The target is a NYN domain-containing protein from an unclassified Arthrobacter, and the sequence used here may be just one domain of it.

Target sequence: MAVSSFKRRKIMERIAVFLDYGNVHMLGHDLFGHGMDKRDTYVNPRLLGDRVVGKRRNASELAGVFVFRGEPSKFRDSVGAATFRKQKSRWAADPLVTGTYLPLRYQDDRRPPKETGVDVRMSLNLVKAAQSGDYDAIVVFTGDGDCFPAIEDATQTGTRIEVAAWTDGTGFKGSLATALAVNRLGLWCHRLNDDDFWDCQDLPLPAAA

The site combines a helix near the C-terminus, carrying D194, D195, W198 and D199, with the loop that follows it, Q201 to A207, and an earlier loop region containing H34, G35, M36, R39 and D40. It offers both acidic side chains and exposed nonpolar surface. All structures and outcomes here are computed, so each effect reflects how a predicted interface is rated rather than any measurement.

The starting design is a 66-residue helical minibinder: MLDNMSFDEIIEFIKRRFESAEDVEELIKEYRDILEEIYASDNGNEEVLERAFQLFMERRRELKAR

This is the structural model for those sequences.
């Protein structure tokens, strides 16, 4: 049939998935990790992107997974840095996975390091992606309430915005951004459970030598 | 002790450990213990780790299907 009809056929929607990786990893680990070491419960970004897209009602394909994460210092956390280097290499081999990594900010000895600036970078990239017209929908997986203004602005571009969260059925524990997106904006939330978490695990990495 | 085993012996040992689990909670505990043993062993390499992960995921599916 010639394009002159212009009537839409059933189309495959192109979906981007944005991952605030620290939240994705640690919120899932806290809910479903069953006492495992956090180094053994990393989520595979591609598998998670595929799982989220597979839950959508419309025929959909994953167009990209965008990972935002703090990078450990080899001087302050040599084991974490070695593991992260291997993870980056593994994920970079997948053409649909794009990582944006910023150095972790190390504070005093009593506090864990912070992902300073990661939420800002993710927020800027989210709004740009929503404005681009490249995607039929963008799914945002974050627990950080500081990203809510970016989620709100993204909805105003005309691109469909959805969210994803881990849940054991008792709510969005630890995810203020999800609660705000659902309750204030009425956004669809892809609820991911224990089976989703374990089905999307990344292959563990050997201990750094 | 994995240090005294060939690759095939290690894989069979891991398989037997996961088969002994009666539910998913027990399986995850066995998996945690196996990972610690792999990390501590000179014979615990990336191939062993990958195979252990695959066996864990297979056994988990079996227990969930009950």
């Amino acid at each position: 049939m010639a394009v002159s009809s212009f009537k839409r056929r059933k189309i495959m929607e192109r979906i981007a998935v944005f991952l605030d990786y620290g939240n994705v990893h640690m919120l899932g680990h806290d809910l479903f990790g069953h006492g495992m070491d956090k180094r053994d419960t990393y989520v595979n970004p591609r598998l998670l992107g595929d799982r989220v897209v597979g839950k959508r009602r419309n025929a959909s394909e994953l167009a990209g997974v965008f990972v935002f994460r703090g990078e450990p210092s080899k001087f302050r956390d040599s084991v974490g840095a070695a593991t992260f280097r291997k993870q980056k290499s593994r994920w970079a081999a997948d053409p649909l996975v794009t990582g944006t990594y910023l150095p972790l900010r190390y504070q005093d000895d009593r506090r864990p390091p912070k992902e300073t600036g990661v939420d800002v970078r993710m927020s800027l990239n989210l709004v740009k992606a929503a404005q681009s017209g490249d995607y039929d929908a963008i799914v945002v997986f974050t627990g950080d309430g500081d990203c809510f203004p970016a989620i709100e602005d993204a909805t105003q571009t005309g691109t469909r915005i959805e969210v994803a969260a881990w849940t054991d059925g008792t709510g969005f524990k630890g995810s203020l951004a999800t609660a705000l997106a659902v309750n204030r904006l009425g956004l669809w939330c892809h609820r991911l459970n224990d089976d989703d978490f374990w089905d999307c695990q990344d292959l563990p990495l050997p201990a750094a030598a | 002790m994995l240090d005294n085993m060939s690759f095939d012996e290690i894989i069979e040992f891991i398989k037997r450990r996961f088969e002994s689990a009666e539910d998913v909670e027990e399986l995850i505990k066995e998996y945690r213990d196996i990972l610690e043993e792999i990390y501590a062993s000179d014979n615990g390499n990336e191939e062993v780790l990958e195979r252990a992960f695959q066996l864990f995921m297979e056994r988990r599916r079996e227990l969930k299907a009950r």

On the binder's second helix, I28, Y31 and R32 gather around target M36, while L35 and Y39 meet target D40. On its third helix, L49, E50 and F53 lie along the target's C-terminal loop, F56 and M57 rest on target W198, and R60 and K64 pair with the aspartates of the target helix. Each trial is made on the running best, initially this design, and compared with it.

Trial 1. Introduce L35->F and what you get is a large decline in predicted binding. L35, on the second helix, packs against target D40. The phenylalanine keeps that contact and also reaches target M36 and P204, but binder I28 loses M36 and binder R60 loses its salt bridge to target D194. The ring is probably too bulky here and disturbs how the rest of the binder sits. Touching more of the target at one position can cost you contacts elsewhere.

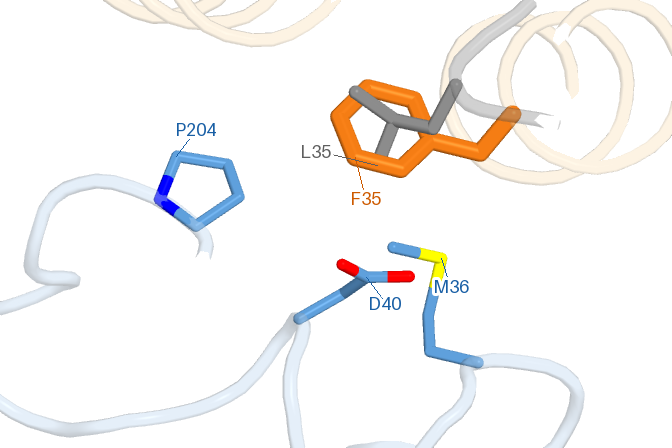
L35->F beside target M36, D40 and P204, with the old side chain in gray, the new one in orange and target residues in blue. In every panel, a dashed line is a polar contact in that particular model; the discussion ignores those that don't recur across predictions.

Trial 2. Introduced into the running best, F53->Y and F56->Q together produce a large predicted loss in binding. On the third helix, F53 packs against target Q201, L203 and P204, and F56 against target W198. Neither replacement holds a steady contact, the binder shifts on the target, and the I28 contact with target M36 and the R60 salt bridge to target D194 both disappear. Making these nonpolar side chains more polar plausibly weakens the middle of the interface, though this trial cannot divide the blame.

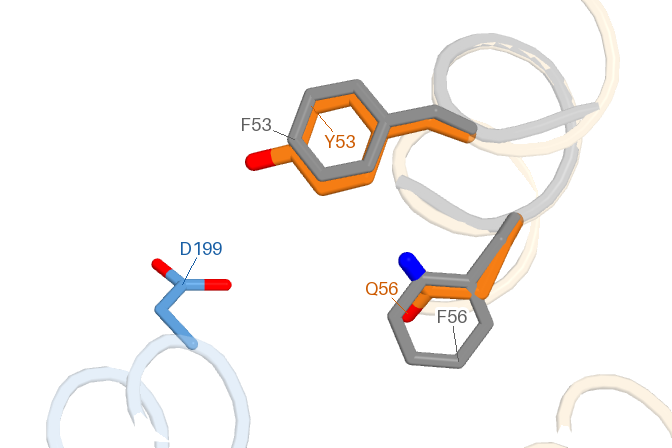
F53->Y and F56->Q near target D199, with the old binder laid onto the new pose.

Trial 3. The binder is altered by I28->V and E50->D, and its modelled grip on the target is thereby loosened. Each substitution removes one carbon. I28 spans target H34, M36 and W198, whereas valine reaches only M36. E50 lies against target L203, which aspartate only grazes. Lost reach is a reasonable explanation at either position.

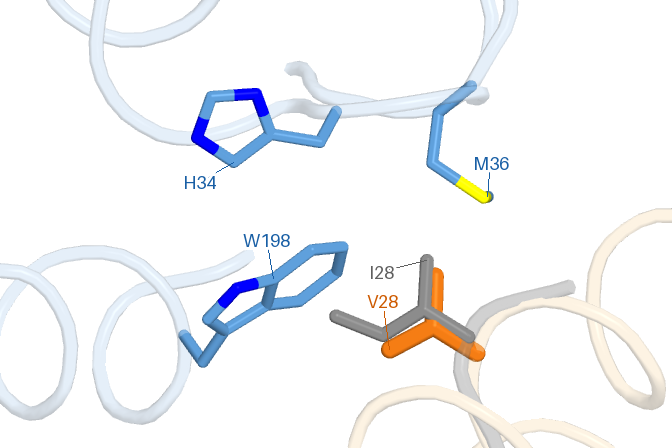
I28->V with target H34, M36 and W198.

Trial 4. Introducing K64->I into the binder lowers its predicted affinity for the target. K64, near the end of the third helix, forms a salt bridge with target D195. Isoleucine is shorter and uncharged, and hardly meets that aspartate. This acidic edge of the site appears to suit a long, positively charged side chain.

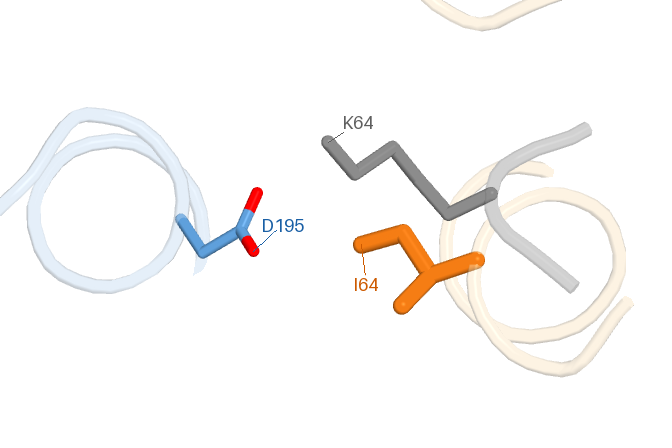
K64->I with target D195.

Trial 5. Introduce M57->L and what you get is an improvement in predicted binding. M57 packs on target W198 and D199, while leucine only brushes W198, so the direct contacts do not explain the gain. Elsewhere, binder R61 forms a salt bridge with target D199 and L35 picks up target P204, although R32 loses target M36 and L49 loses target P206. One reading is that the shorter side chain leaves D199 free for the arginine, which sits one helical turn along. M57->L is carried forward into the running best.

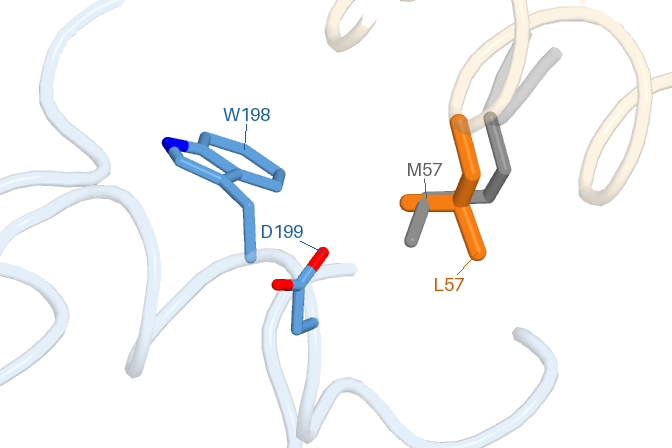
M57->L with target W198 and D199.

Trial 6. Introduced into the running best, E46->D and F53->Y produce a loss in computed binding. E46, on the third helix, has no steady contact in this design, and the aspartate gains one with target L203. F53 lies along target Q201, D202, L203 and P204. Tyrosine keeps only Q201 from that packing and hydrogen bonds to the backbone of target W198, D199 and Q201. The new contacts apparently do not repay what is given up.

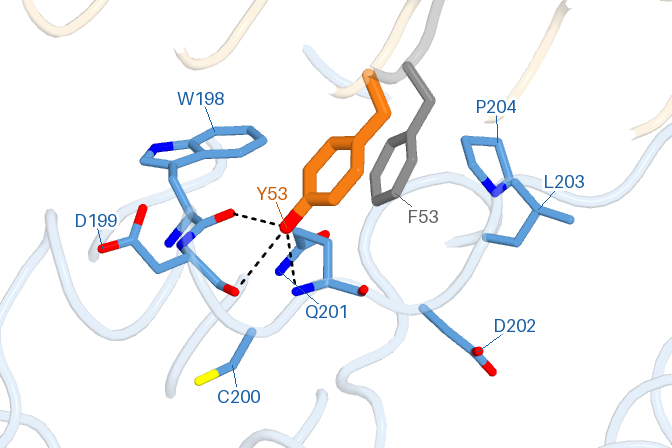
F53->Y with the target stretch from W198 to P204.

Trial 7. The binder is altered by F53->Y alone, and its predicted grip is thereby loosened. The tyrosine hydrogen bonds to the backbone of target W198 and Q201 and packs on Q201 and L203, but lets go of D202 and P204. Binder L49 regains target P206. This isolates the added hydroxyl as sufficient for a loss. A hydroxyl has to shed water to enter an interface, and accommodating it may also move the ring away from P204, a contact missing from every tyrosine variant so far.

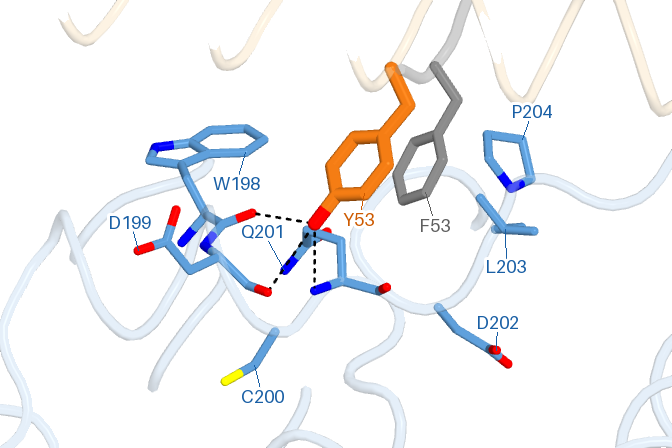
F53->Y on its own, with target W198, Q201, D202, L203 and P204 among the residues drawn.

Trial 8. Introducing L35->A into the binder sharply lowers its predicted affinity. Leucine now packs on target D40 and P204, and alanine holds on to neither. Binder Y31 gains packing and a hydrogen bond with D40, and binder Y39 meets target R39. However, I28 loses target W198, F53 loses target D202, and K64 loses its salt bridge to target D195. Taken with trial 1, this suggests a space that leucine fits, phenylalanine overfills and alanine leaves empty.

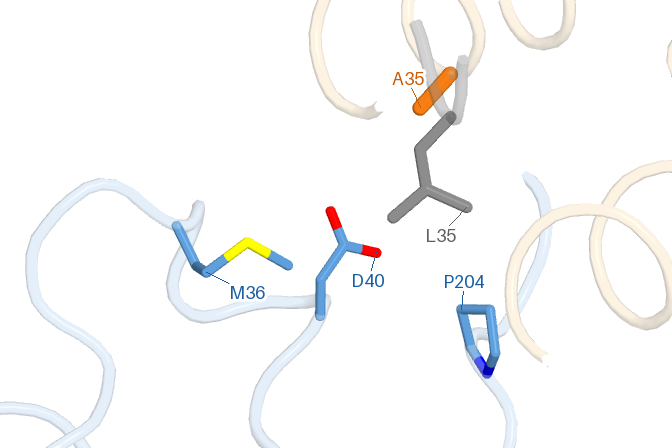
L35->A with target M36, D40 and P204.

Trial 9. Introduce M1->S and Y39->R and what you get is better predicted binding. Position 1 makes no steady target contact either way. Binder Y39 hydrogen bonds to target D40 and packs on D40 and P206. The arginine instead forms a salt bridge with D40, hydrogen bonds to the backbone of target L205, and packs on target A207 and on the target's own R39, despite their like charges. Binder E46 and L49 also gain target P206, while F53 loses target D202. The arginine's polar contacts are the likelier source of the gain, but neither substitution is tried alone. Both join the running best.

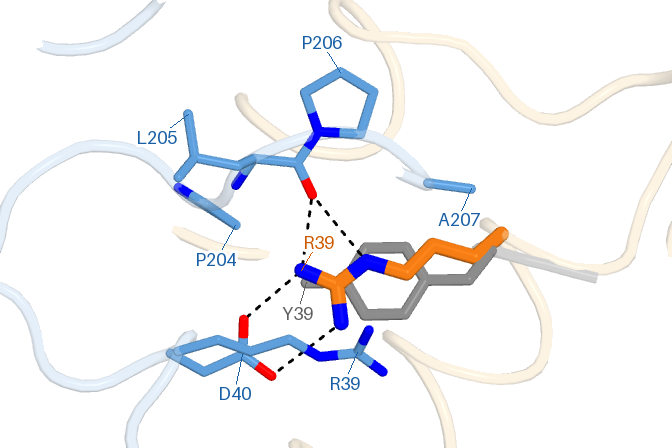
Binder Y39->R with target R39, D40 and the loop from P204 to A207.

Trial 10. Introduced into the running best, E46->D produces a predicted loss in binding. Glutamate now packs against target P206, and aspartate scarcely reaches it. Since the charge is unchanged, the missing methylene is the probable cause. It is worth remembering that the carbon stem of a charged residue can serve as packing surface.

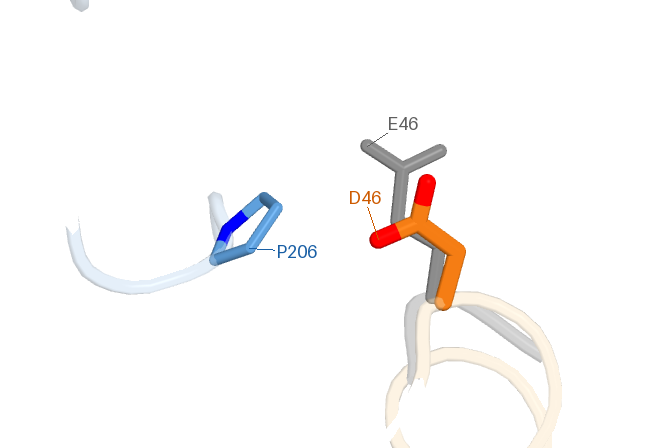
E46->D with target P206.

Trial 11. The binder is altered by E50->F, and its modelled hold on the target is thereby weakened. Both side chains pack on target L203, and the only other change is that binder R39 no longer sits close to target R39. These contacts do not account for the decline. A hydrophobic neighbor on the target is no guarantee that an aromatic ring will help.

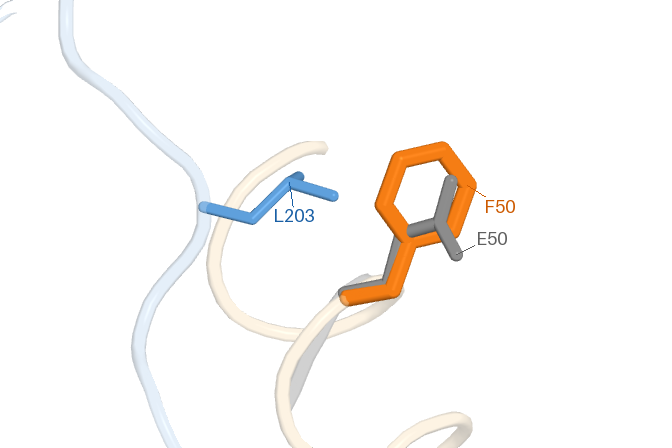
E50->F with target L203.

Trial 12. Introducing E46->D and F53->Y, this time with R39 in the binder, lowers its predicted affinity. The aspartate trades target P206 for packing on P204 and a salt bridge with target K86. The tyrosine again bonds to the backbone of target W198, D199 and Q201, keeping Q201 and L203 packing but losing P204. Binder L35 also loses P204, and binder R39 loses its hydrogen bond to target L205, while binder E36 moves away from the like charge of target D40. Each substitution has already done worse alone, and the new polar contacts do not rescue the pair.

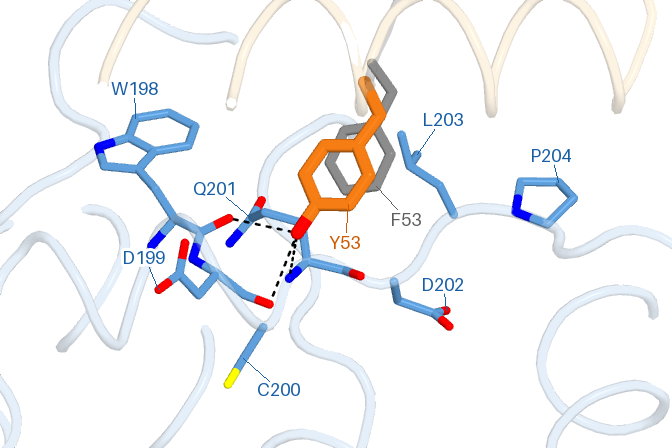
F53->Y, made here alongside E46->D, with target residues W198 through P204.

Trial 13. Introduce R16->S and what you get is essentially no shift in predicted binding. Position 16 is on the first helix, and neither arginine nor serine touches the target steadily, which fits the result. The running best keeps R16.

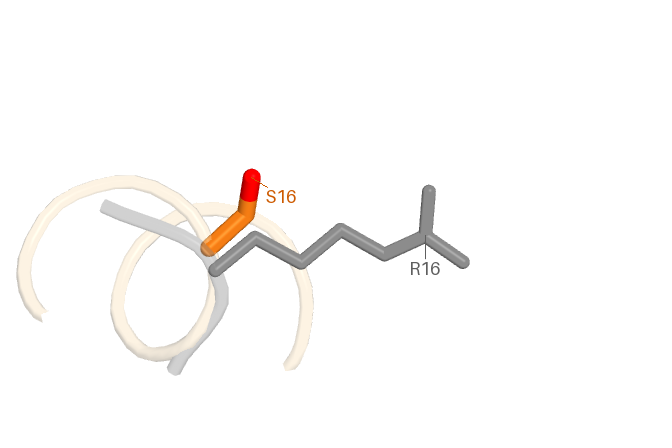
R16->S, with no target residue near enough to be drawn.

Trial 14. Introduced into the running best, A21->M produces little or no net change in computed binding. This residue sits in a binder loop away from the interface, and even the longer methionine finds no steady target contact. The substitution is not kept.

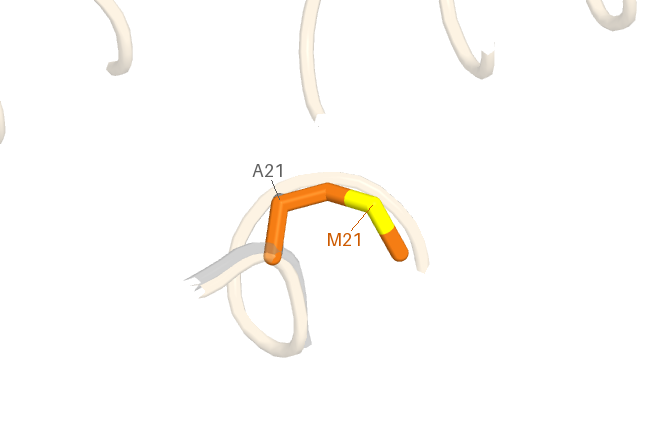
A21->M, with no target residue close enough to show.

Trial 15. The binder is altered by I28->T and E50->F, and its predicted grip is thereby greatly loosened. Threonine still packs on target M36, as isoleucine does, while the phenylalanine loses the target L203 contact that glutamate makes. The drop is larger than with E50->F alone, which suggests that a smaller, more polar residue beside M36 adds to the damage, at least in this combination.

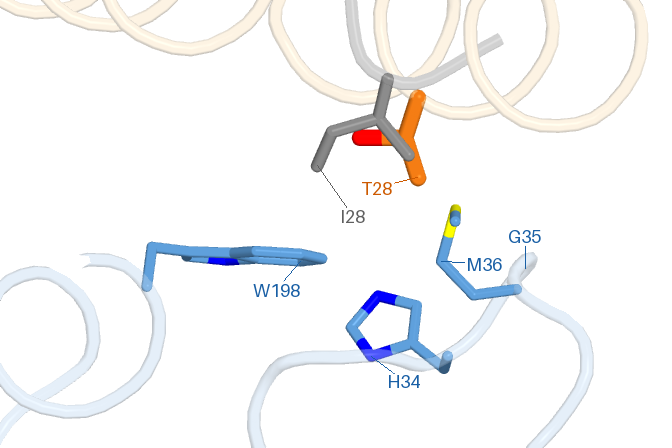
I28->T with target H34, G35, M36 and W198.

The overall best is the design from trial 9, which carries M1->S, Y39->R and M57->L. Its interface is predicted with confidence, and its computed binding is far better than that of the starting design.

Final sequence: SLDNMSFDEIIEFIKRRFESAEDVEELIKEYRDILEEIRASDNGNEEVLERAFQLFLERRRELKAR

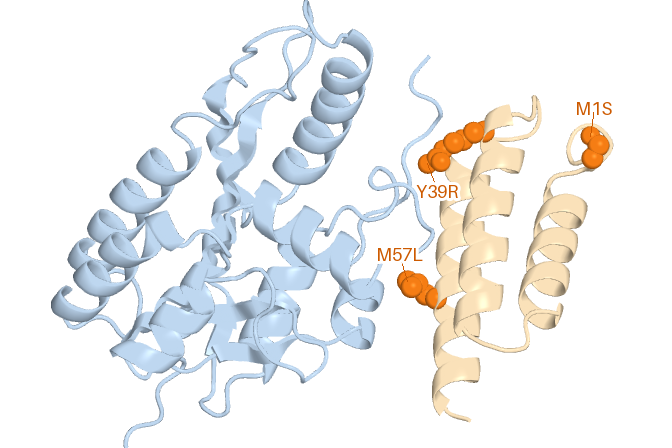
The whole final complex, with the target in pale blue, the binder in pale orange and the side chains that differ from the start as orange spheres.

For this target, the predictions favor nonpolar packing in the middle of the interface with long charged side chains around it. In the middle, they favor leucine at binder position 35 against target D40 and P204, and phenylalanine at 53 against target Q201, L203 and P204. Leucine is preferred over methionine at 57, beside target W198. Binder F56 on W198 and I28 on target M36 also look worth keeping, though they are only ever changed in pairs with other positions.

Around that core, the favored design has binder R60, R61 and K64 facing target D194, D195 and D199, and arginine at 39 reaching target D40 and the L205 backbone. Glutamates at binder positions 46 and 50 have the length to lie against target P206 and L203. The changes to avoid, going by the predictions, are a much larger or smaller residue at 35, a hydroxyl on the ring at 53, a shorter acid at 46, phenylalanine at 50, and trading the charge at 64 for a hydrophobic side chain.